# Mutations in a nanobody designed against RaiA

The target was the ribosome-associated translation inhibitor RaiA from a Marinimicrobia bacterium.

Target sequence: MNINFTARHFRAPDDLRDYAKDAVVRFEKHFDRIDQCEIVMLHENSVFMTEINLHIPQHDLYAKSSSPNGFKSIQGCIDKISSQIVKIVDQWKKHR

Starting nanobody, numbered sequentially along the chain: EVQLVESGGGLVQAGGSLRLSCVASGITLSSDFLAWYRQPPGNERDWVATIKGKYTLYADSVKGRFTVSRDNAKNTLYLQMNSLEPEDTATYYCWDDKAKIWGQGTLVTVSS

Structure prediction before any mutation:
């Protein structure tokens, strides 16, 4: 999968970028094919905001999360997208 | 009883160093996010540093001066503070994000 990380108006430390990229790789265990994952972060007024767009065939999954802790703003998005993934997988199981 | 206990605070001159410890009892420090926060006198609690596994992140105000680390065998989270400035004066708290618990805090006073 292609992973794009963008930090707007701040310089993201390597560990922040690396954590974000590693965290979204975990979505591959749920899907045979993921086309692209876009990660956008802002840091303003001591708050991190993360947006994640996950592009899979026939679905675009989106989440936004804010936290003073940059890792937690990323994890908030991961949790929200994971919840959306569970719904998609459950629909597929019902139509076997 | 489950608790986090900070220690290592005190009075130090500007330019000095301190090492804070946060010892967990009744619980193993989580493998999730652990953090240090600080509350300057008369102000709100501010985020200082976070650690999860090999990943660390620091507030801009402390980057390059502070180092967060953990010792799983001792069930302890550390904050090494170097090149202290009067603006670092605060009560320092550790936070376990999975357990949703704070320590009681340890006071750091940096004099000019």
């Amino acid at each position: 999968m292609n992973i794009n990380f963008t930090a707007r108006h701040f310089r993201a430390p390597d560990d922040l970028r690396d954590y974000a990229k590693d965290a979204v790789v975990r979505f591959e265990k749920h899907f045979d094919r993921i086309d692209q994952c876009e990660i956008v972060m802002l840091h303003e007024n001591s708050v991190f905001m993360t947006e994640i767009n996950l592009h899979i065939p026939q679905h675009d999954l989106y989440a936004k999360s804010s936290s003073p802790n940059g890792f937690k703003s990323i994890q908030g998005c991961i949790d929200k997208i994971s919840s959306q993934i569970v719904k998609i997988v459950d629909q597929w199981k019902k139509h076997r | 009883e489950v608790q986090l206990v900070e220690s290592g605070g005190g009075l130090v001159q500007a330019g000095g160093s301190l090492r804070l410890s946060c010892v967990a009892s009744g619980i193993t420090l989580s493998s999730d996010f652990l953090a240090w926060y600080r509350q300057p006198p008369g102000n709100e609690r501010d985020w200082v540093a976070t650690i999860k596994g090999k990943y660390t992140l620091y507030a801009d105000s402390v980057k390059g001066r502070f180092t967060v680390s953990r010792d799983n065998a001792k069930n302890t989270l550390y904050l090494q503070m170097n090149s202290l400035e009067p603006e670092d004066t605060a009560t320092y708290y550790c936070w376990d994000d999975k357990a949703k618990i704070w320590g009681q805090g340890t006071l750091v006073t940096v004099s000019s």

All structures and binding effects described here were computed with a model, and none was measured.

## Leu57Ile

In the Leu57Ile mutant, predicted recognition of the target was poorer than in the starting design, which remained the baseline. The binder's Leu57, in CDR2, had rested against the target's Leu16, Gly70 and Phe71, whereas the mutant could not be placed reliably on the target. Isoleucine is just as hydrophobic but branches closer to the backbone, so this nonpolar patch may be selective for shape.

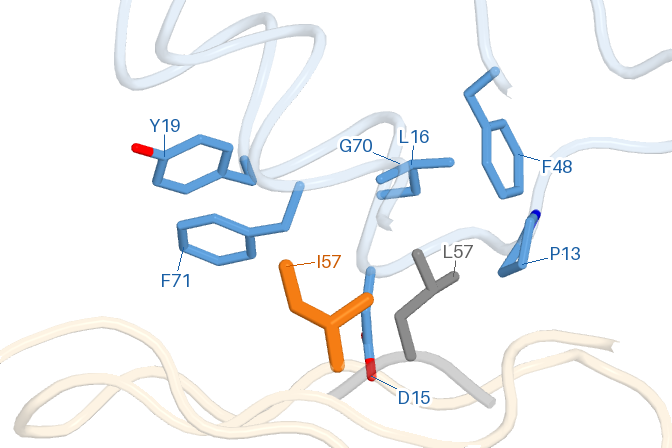
Leu57Ile near target Leu16, Gly70 and Phe71, with the old side chain in gray, the new one in orange and target residues in blue. In every panel, a dashed line is a polar contact in that particular model; some don't hold up in repeat predictions, and the text doesn't count them.

## Lys100Asp

Per the model, Lys100Asp probably impaired recognition of the target, and it was dropped. The binder's Lys100, in CDR3, had sat close to the like charge of target Lys72. Reversing that charge might have been expected to help, yet the mutant's binding geometry was uncertain. The contacts did not explain the loss.

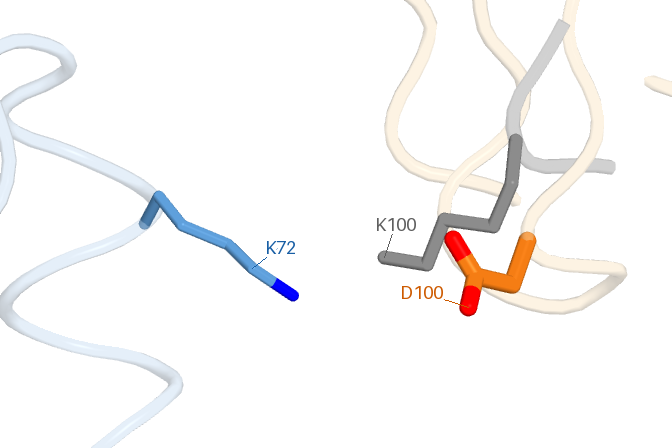
Lys100Asp beside target Lys72.

## Lys54Arg

The Lys54Arg mutant was predicted to engage the target about as strongly as the baseline did, and it was not adopted. In the binder's CDR2, Lys54 had only grazed target Asp15. Arginine came within reach of Asp18 and Asp22 as well, but these contacts were also marginal, apparently too weak for the complementary charges to matter.

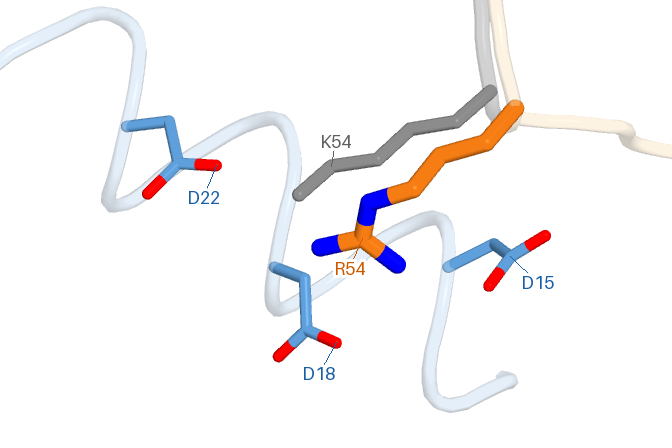
Lys54Arg with target Asp15, Asp18 and Asp22.

## Lys52Ala

As a result of Lys52Ala, predicted affinity for the target was gained, and this mutant became the baseline. The binder's Lys52, in CDR2, had leaned on target Tyr19. Alanine kept that contact and added target Phe71, while the binder's Tyr55 settled more closely against target Asp22. Removing a long, positively charged side chain may have let the loop fit more snugly against the two aromatic rings.

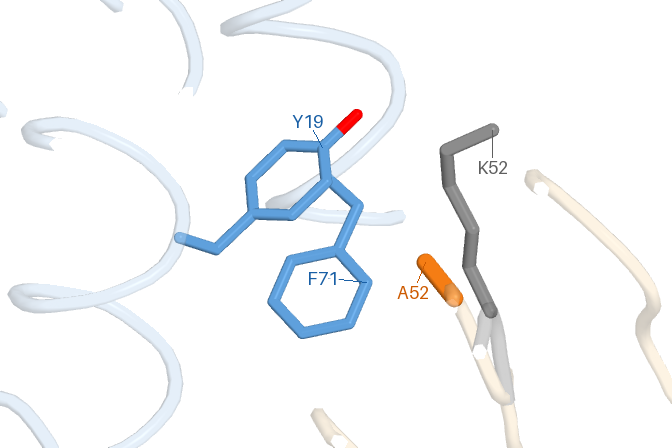
Lys52Ala next to target Tyr19 and Phe71.

## Ala52Trp

In the presence of Ala52Trp, modelled binding appeared greatly diminished, so alanine stayed. The binder's Ala52 had fitted against target Tyr19 and Phe71, but with tryptophan the model found no dependable arrangement of the complex. Although aromatic rings often pair well, the rigid indole was probably too bulky for this space.

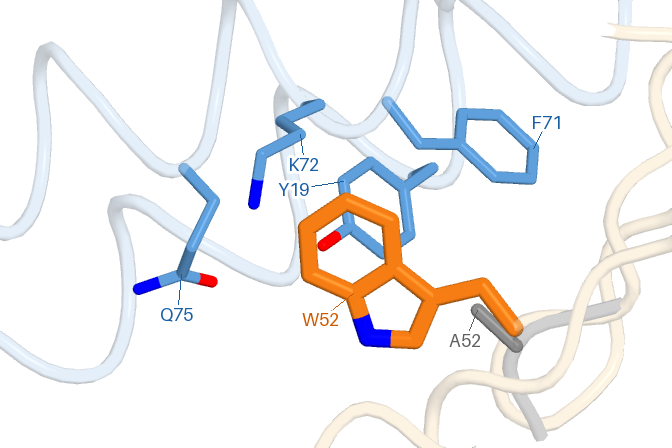
Ala52Trp laid onto the earlier design's pose, with target Tyr19, Phe71, Lys72 and Gln75.

## Ala52Glu

The call for Ala52Glu was that predicted binding stayed essentially flat, and the baseline was unchanged. Glutamate touched target Tyr19 and Phe71, as alanine had. Position 52 of the binder could therefore hold a longer, flexible side chain, even a charged one. This suggested that lysine's drawback had been its positive charge or its extra reach.

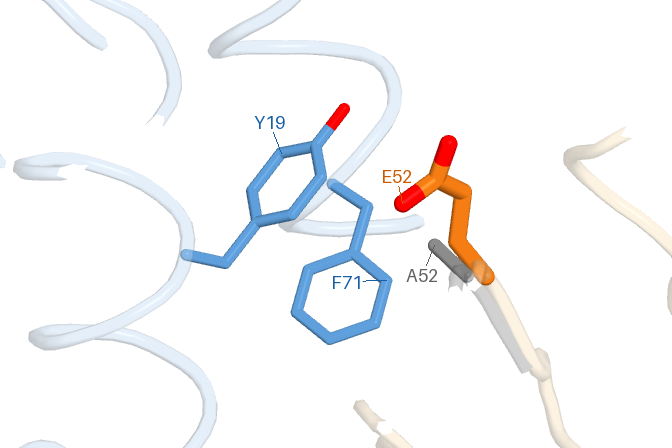
Ala52Glu against target Tyr19 and Phe71.

## Tyr55Phe

In the Tyr55Phe mutant, predicted recognition was far poorer, and tyrosine was retained. The binder's Tyr55, in CDR2, had lain along a target helix, touching Asp15, Asp18, Tyr19 and Asp22, and had also reached Phe71. It formed a hydrogen bond with Asp22. Phenylalanine lacks only the hydroxyl, yet it left the docking uncertain, which pointed to that hydrogen bond as an important anchor.

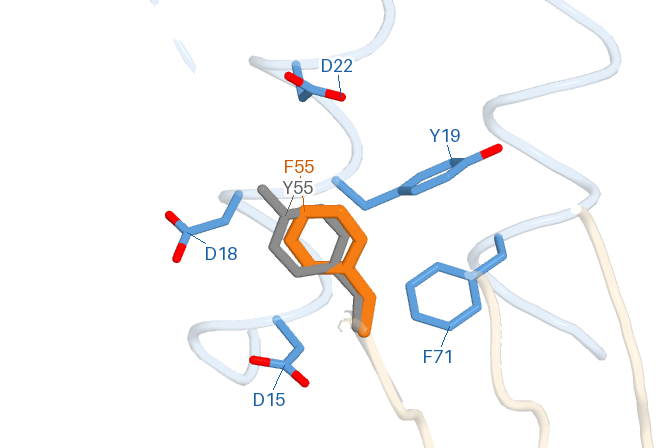
Tyr55Phe among target Asp15, Asp18, Tyr19, Asp22 and Phe71.

## Ala52Tyr

According to the model, Ala52Tyr probably impaired recognition severely, and it was discarded. The binder's Ala52 had contacted target Tyr19 and Phe71, while the tyrosine mutant gave no trustworthy complex. Together with the tryptophan result, this suggested that the site could accommodate a flexible chain such as glutamate but had no room for a large ring.

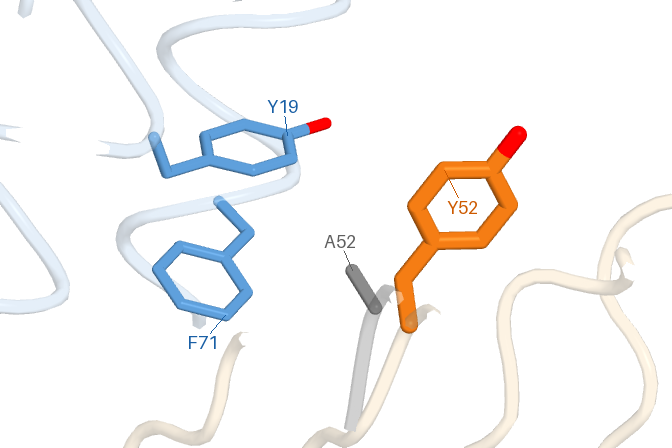
Ala52Tyr superimposed on the earlier design's pose, near target Tyr19 and Phe71.

## Lys54Arg on the Lys52Ala background

With Ala52 in place, the Lys54Arg mutant was predicted to engage the target much less strongly than the baseline did, so lysine stayed. The binder's Lys54 had merely brushed target Asp15 and Asp22, and the arginine mutant could not be positioned with confidence. Such faint contacts did not account for the drop. The same mutation had been neutral in the starting design, so its computed effect depended on the background.

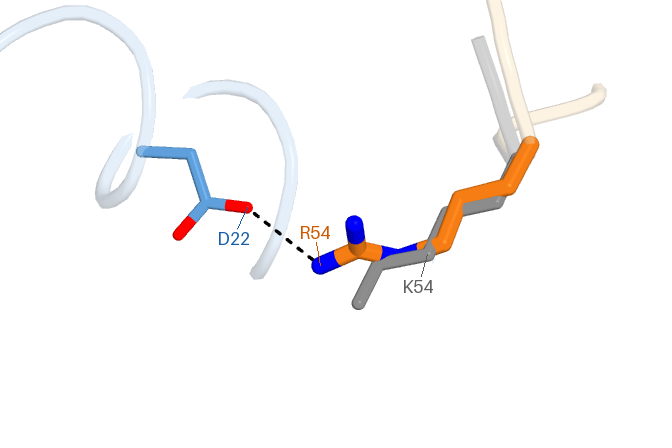
Lys54Arg near target Asp22.

## Leu57Ile on the Lys52Ala background

As a result of Leu57Ile, a great deal of predicted affinity was lost on this background, and leucine was kept. The binder's Leu57 had still covered target Leu16, Gly70 and Phe71, and isoleucine again left the binding mode unresolved. Losses on both backgrounds supported the inference that this patch suits leucine's particular shape.

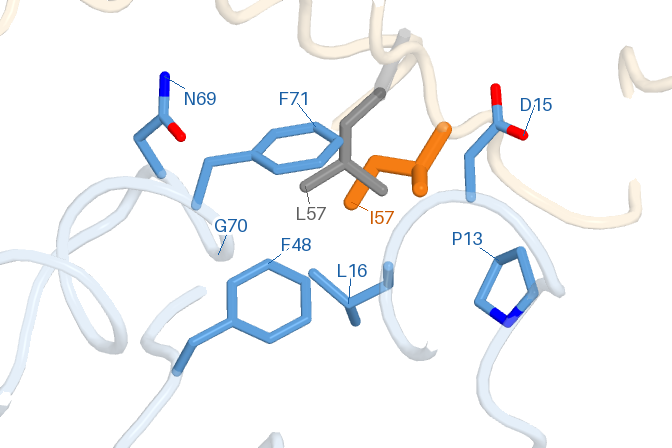
Leu57Ile with nearby target residues including Leu16, Phe48, Gly70 and Phe71.

## Ala52Ser

With Ala52Ser present, computed binding appeared largely unaffected, and the baseline kept alanine. Serine preserved the binder's contacts with target Tyr19 and Phe71. Its hydroxyl adds little volume and found no hydrogen-bond partner on the target, which may be why it neither helped nor hurt.

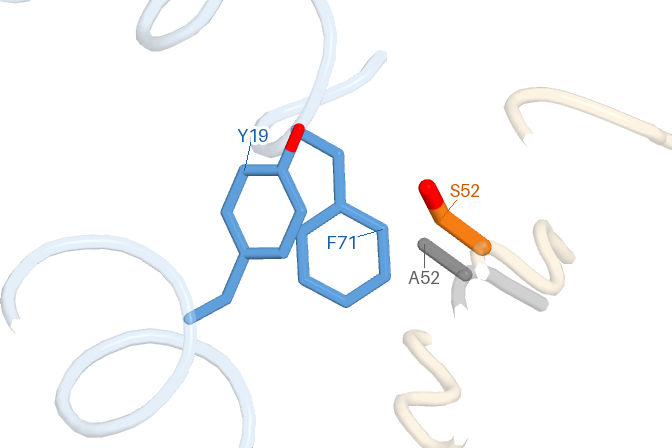
Ala52Ser beside target Tyr19 and Phe71.

## Tyr55Glu

For Tyr55Glu, the prediction was that binding went sharply down, and the mutation was set aside. The binder's Tyr55 had hydrogen-bonded to target Asp22 and lain against Tyr19 and Phe71, but the glutamate mutant had no well-defined placement. Glutamate gave up both ring and hydroxyl, and its charge would probably be repelled by the target's Asp15, Asp18 and Asp22.

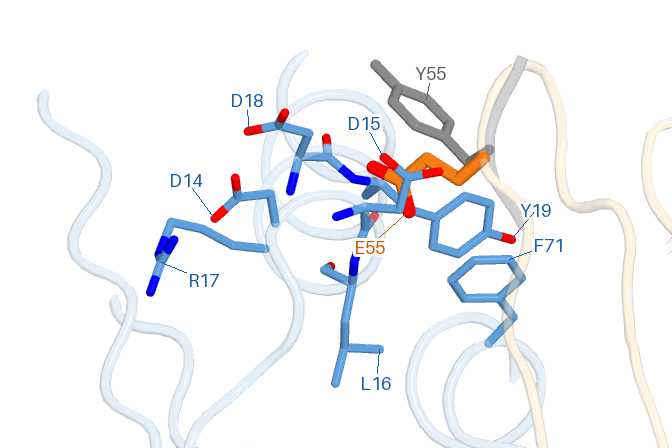
Tyr55Glu overlaid on the earlier design's pose, with target residues including Asp15, Asp18, Tyr19 and Phe71.

## Tyr55Lys

In the Tyr55Lys mutant, modelled recognition was much poorer, leaving the baseline as it was. Lysine could in principle pair with the target aspartates around the binder's Tyr55, yet no reliable complex emerged. Opposite charge apparently could not replace a flat ring against target Tyr19 and Phe71 combined with a hydroxyl directed at Asp22.

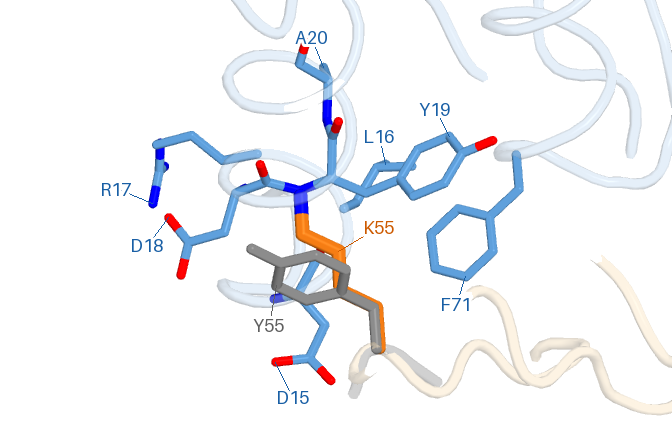
Tyr55Lys placed on the earlier design's pose, with target residues including Asp15, Asp18, Tyr19 and Phe71.

## Thr50Ser

Per the model, Thr50Ser probably enhanced recognition of the target, and it joined Lys52Ala in the baseline. The binder's Thr50, in CDR2, had formed a hydrogen bond with Asn69 in a target loop and touched Phe71. Serine did the same, so the contacts alone did not explain the gain. Losing the methyl group may have eased crowding or freed the hydroxyl to take a better angle.

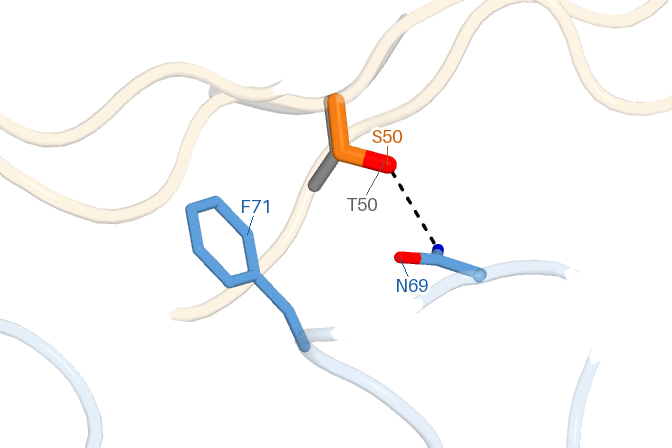
Thr50Ser with target Asn69 and Phe71.

## Phe33Trp

The Phe33Trp mutant was expected to engage the target about as strongly as the new baseline did, and it was not carried forward. The binder's Phe33, in CDR1, had rested on target Asn69, Phe71 and Lys72. Tryptophan kept Phe71 and Lys72 but lost Asn69. There seemed to be room for a larger ring here, with no benefit from the added surface.

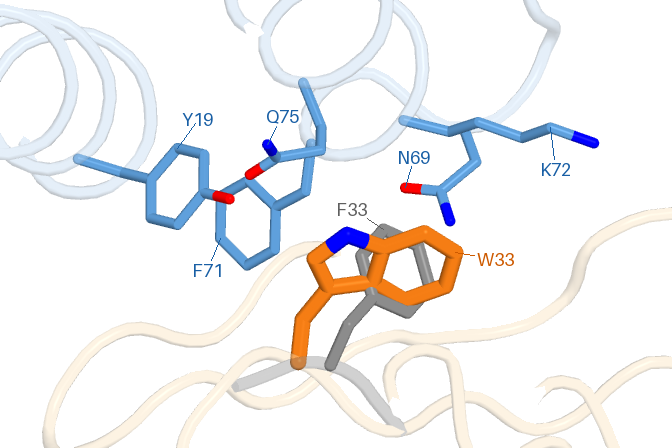
Phe33Trp near target Tyr19, Asn69, Phe71, Lys72 and Gln75.

## Tyr55Arg

As a result of Tyr55Arg, predicted affinity fell steeply, and the baseline kept tyrosine. The binder's Tyr55 had still spanned the target helix from Asp15 to Asp22 and contacted Phe71, whereas the arginine mutant could not be docked convincingly. Arginine's flat guanidinium group can stack on rings and bind carboxylates, but its longer, flexible chain probably could not reproduce tyrosine's fit.

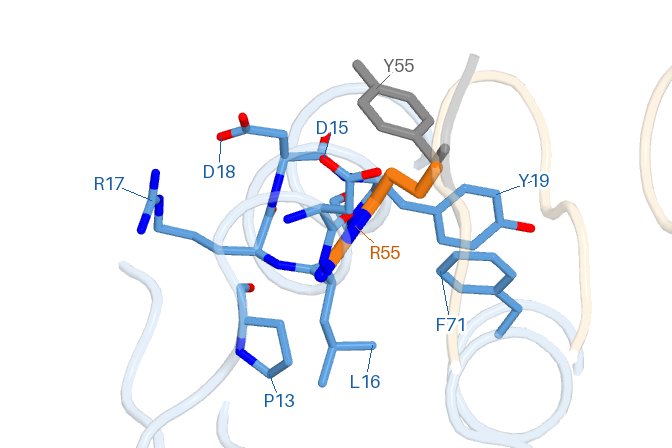
Tyr55Arg laid onto the earlier design's pose, with target residues including Asp15, Asp18, Tyr19 and Phe71.

## Tyr55Lys on the Thr50Ser + Lys52Ala background

In the presence of Tyr55Lys, predicted binding again appeared greatly diminished, and the mutation was rejected. The mutant's position on the target was uncertain, as it had been before. Serine at binder position 50 evidently did not make up for losing Tyr55's ring contacts and its hydrogen bond to target Asp22.

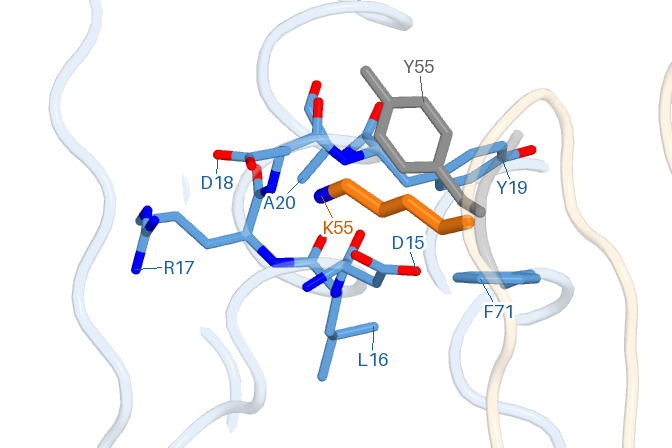
Tyr55Lys superimposed on the earlier design's pose, near target Asp15, Asp18, Tyr19 and Phe71.

## Phe33Glu

The call for Phe33Glu was that predicted binding went up, and the mutation entered the baseline. The binder's Phe33 had touched target Asn69, Phe71 and Lys72 without hydrogen bonding. Glutamate kept the Phe71 contact and formed a hydrogen bond with Asn69, though it no longer touched Lys72. Elsewhere, the binder's Leu57 lost a contact with target Phe48. The new bond to the asparagine amide plausibly outweighed these losses, which would fit the lack of any gain from a larger ring.

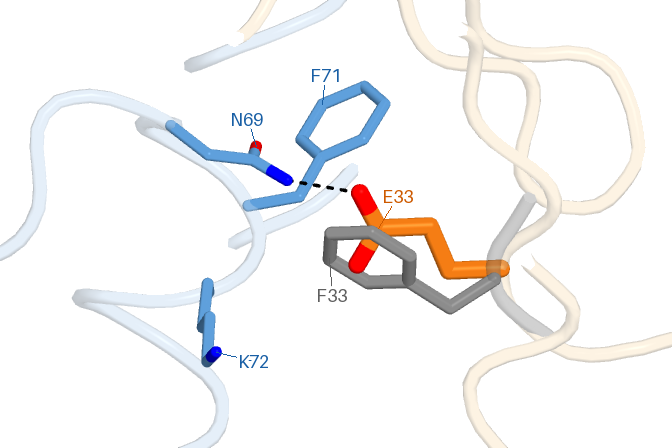
Phe33Glu with target Asn69, Phe71 and Lys72.

## Tyr55Arg on the Phe33Glu + Thr50Ser + Lys52Ala background

In this Tyr55Arg mutant, predicted recognition was far poorer than in the baseline, which was retained. The binder shifted on the target, and Arg55 made no consistent contact where tyrosine had touched Asp15, Asp18, Tyr19, Asp22 and Phe71. The shift suggested that Tyr55 helped set the orientation of the whole nanobody.

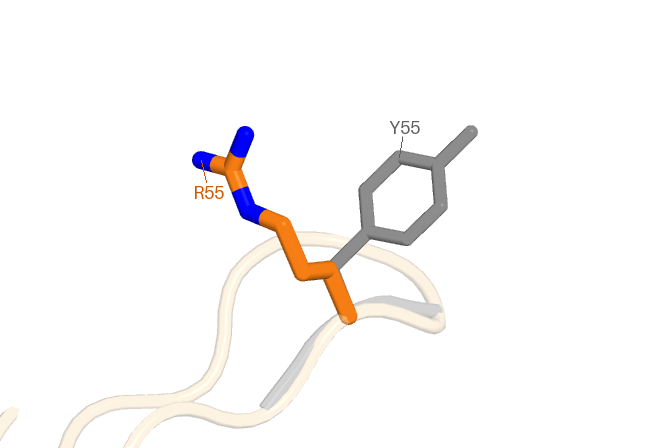
Tyr55Arg with the old binder laid onto the new pose, where no target residue is close enough to be drawn.

## The resulting design

The best design overall was Phe33Glu + Thr50Ser + Lys52Ala. It was predicted to bind far better than the starting nanobody, and its interface was modelled with confidence.

Final sequence: EVQLVESGGGLVQAGGSLRLSCVASGITLSSDELAWYRQPPGNERDWVASIAGKYTLYADSVKGRFTVSRDNAKNTLYLQMNSLEPEDTATYYCWDDKAKIWGQGTLVTVSS

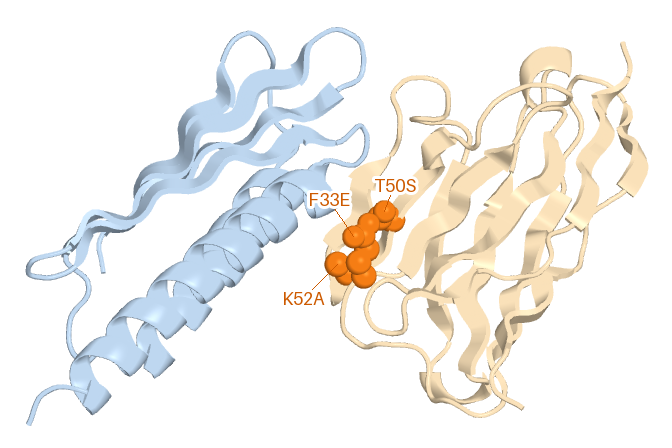
The whole final complex, with the target in pale blue, the binder in pale orange and the side chains that differ from the start as orange spheres.

## What the predictions favored against RaiA

The modelled interface relied mainly on CDR2 and centred on target Phe71, which binder positions 33, 50, 52, 55 and 57 all touched. The clearest preference was for tyrosine at 55, with its ring against target Tyr19 and Phe71 and a hydrogen bond to Asp22. Phenylalanine, glutamate, lysine and arginine all brought large predicted losses. At 57, leucine was favored over isoleucine for covering target Leu16, Gly70 and Phe71.

At binder position 52, the predictions favored alanine, with serine and glutamate about as good. Lysine was less suitable, and tryptophan and tyrosine were strongly disfavored. Around target Asn69, they favored polar side chains able to hydrogen-bond to it: serine over threonine at 50, and glutamate over an aromatic ring at 33.

The binder's framework Trp47 lay against target Pro68 and Asn69, and Thr56 made a backbone hydrogen bond with target Asp15, although neither was varied. The starting salt bridge between binder Asp97 and target Lys72 was absent from the final interface.

The predictions argued against choosing mutations by charge alone, since neither Lys100Asp near target Lys72 nor arginine at 54 near the target's aspartates helped. They favored a binder that fits closely around the target's Tyr19 and Phe71 and makes hydrogen bonds to Asp15, Asp22 and Asn69 on either side.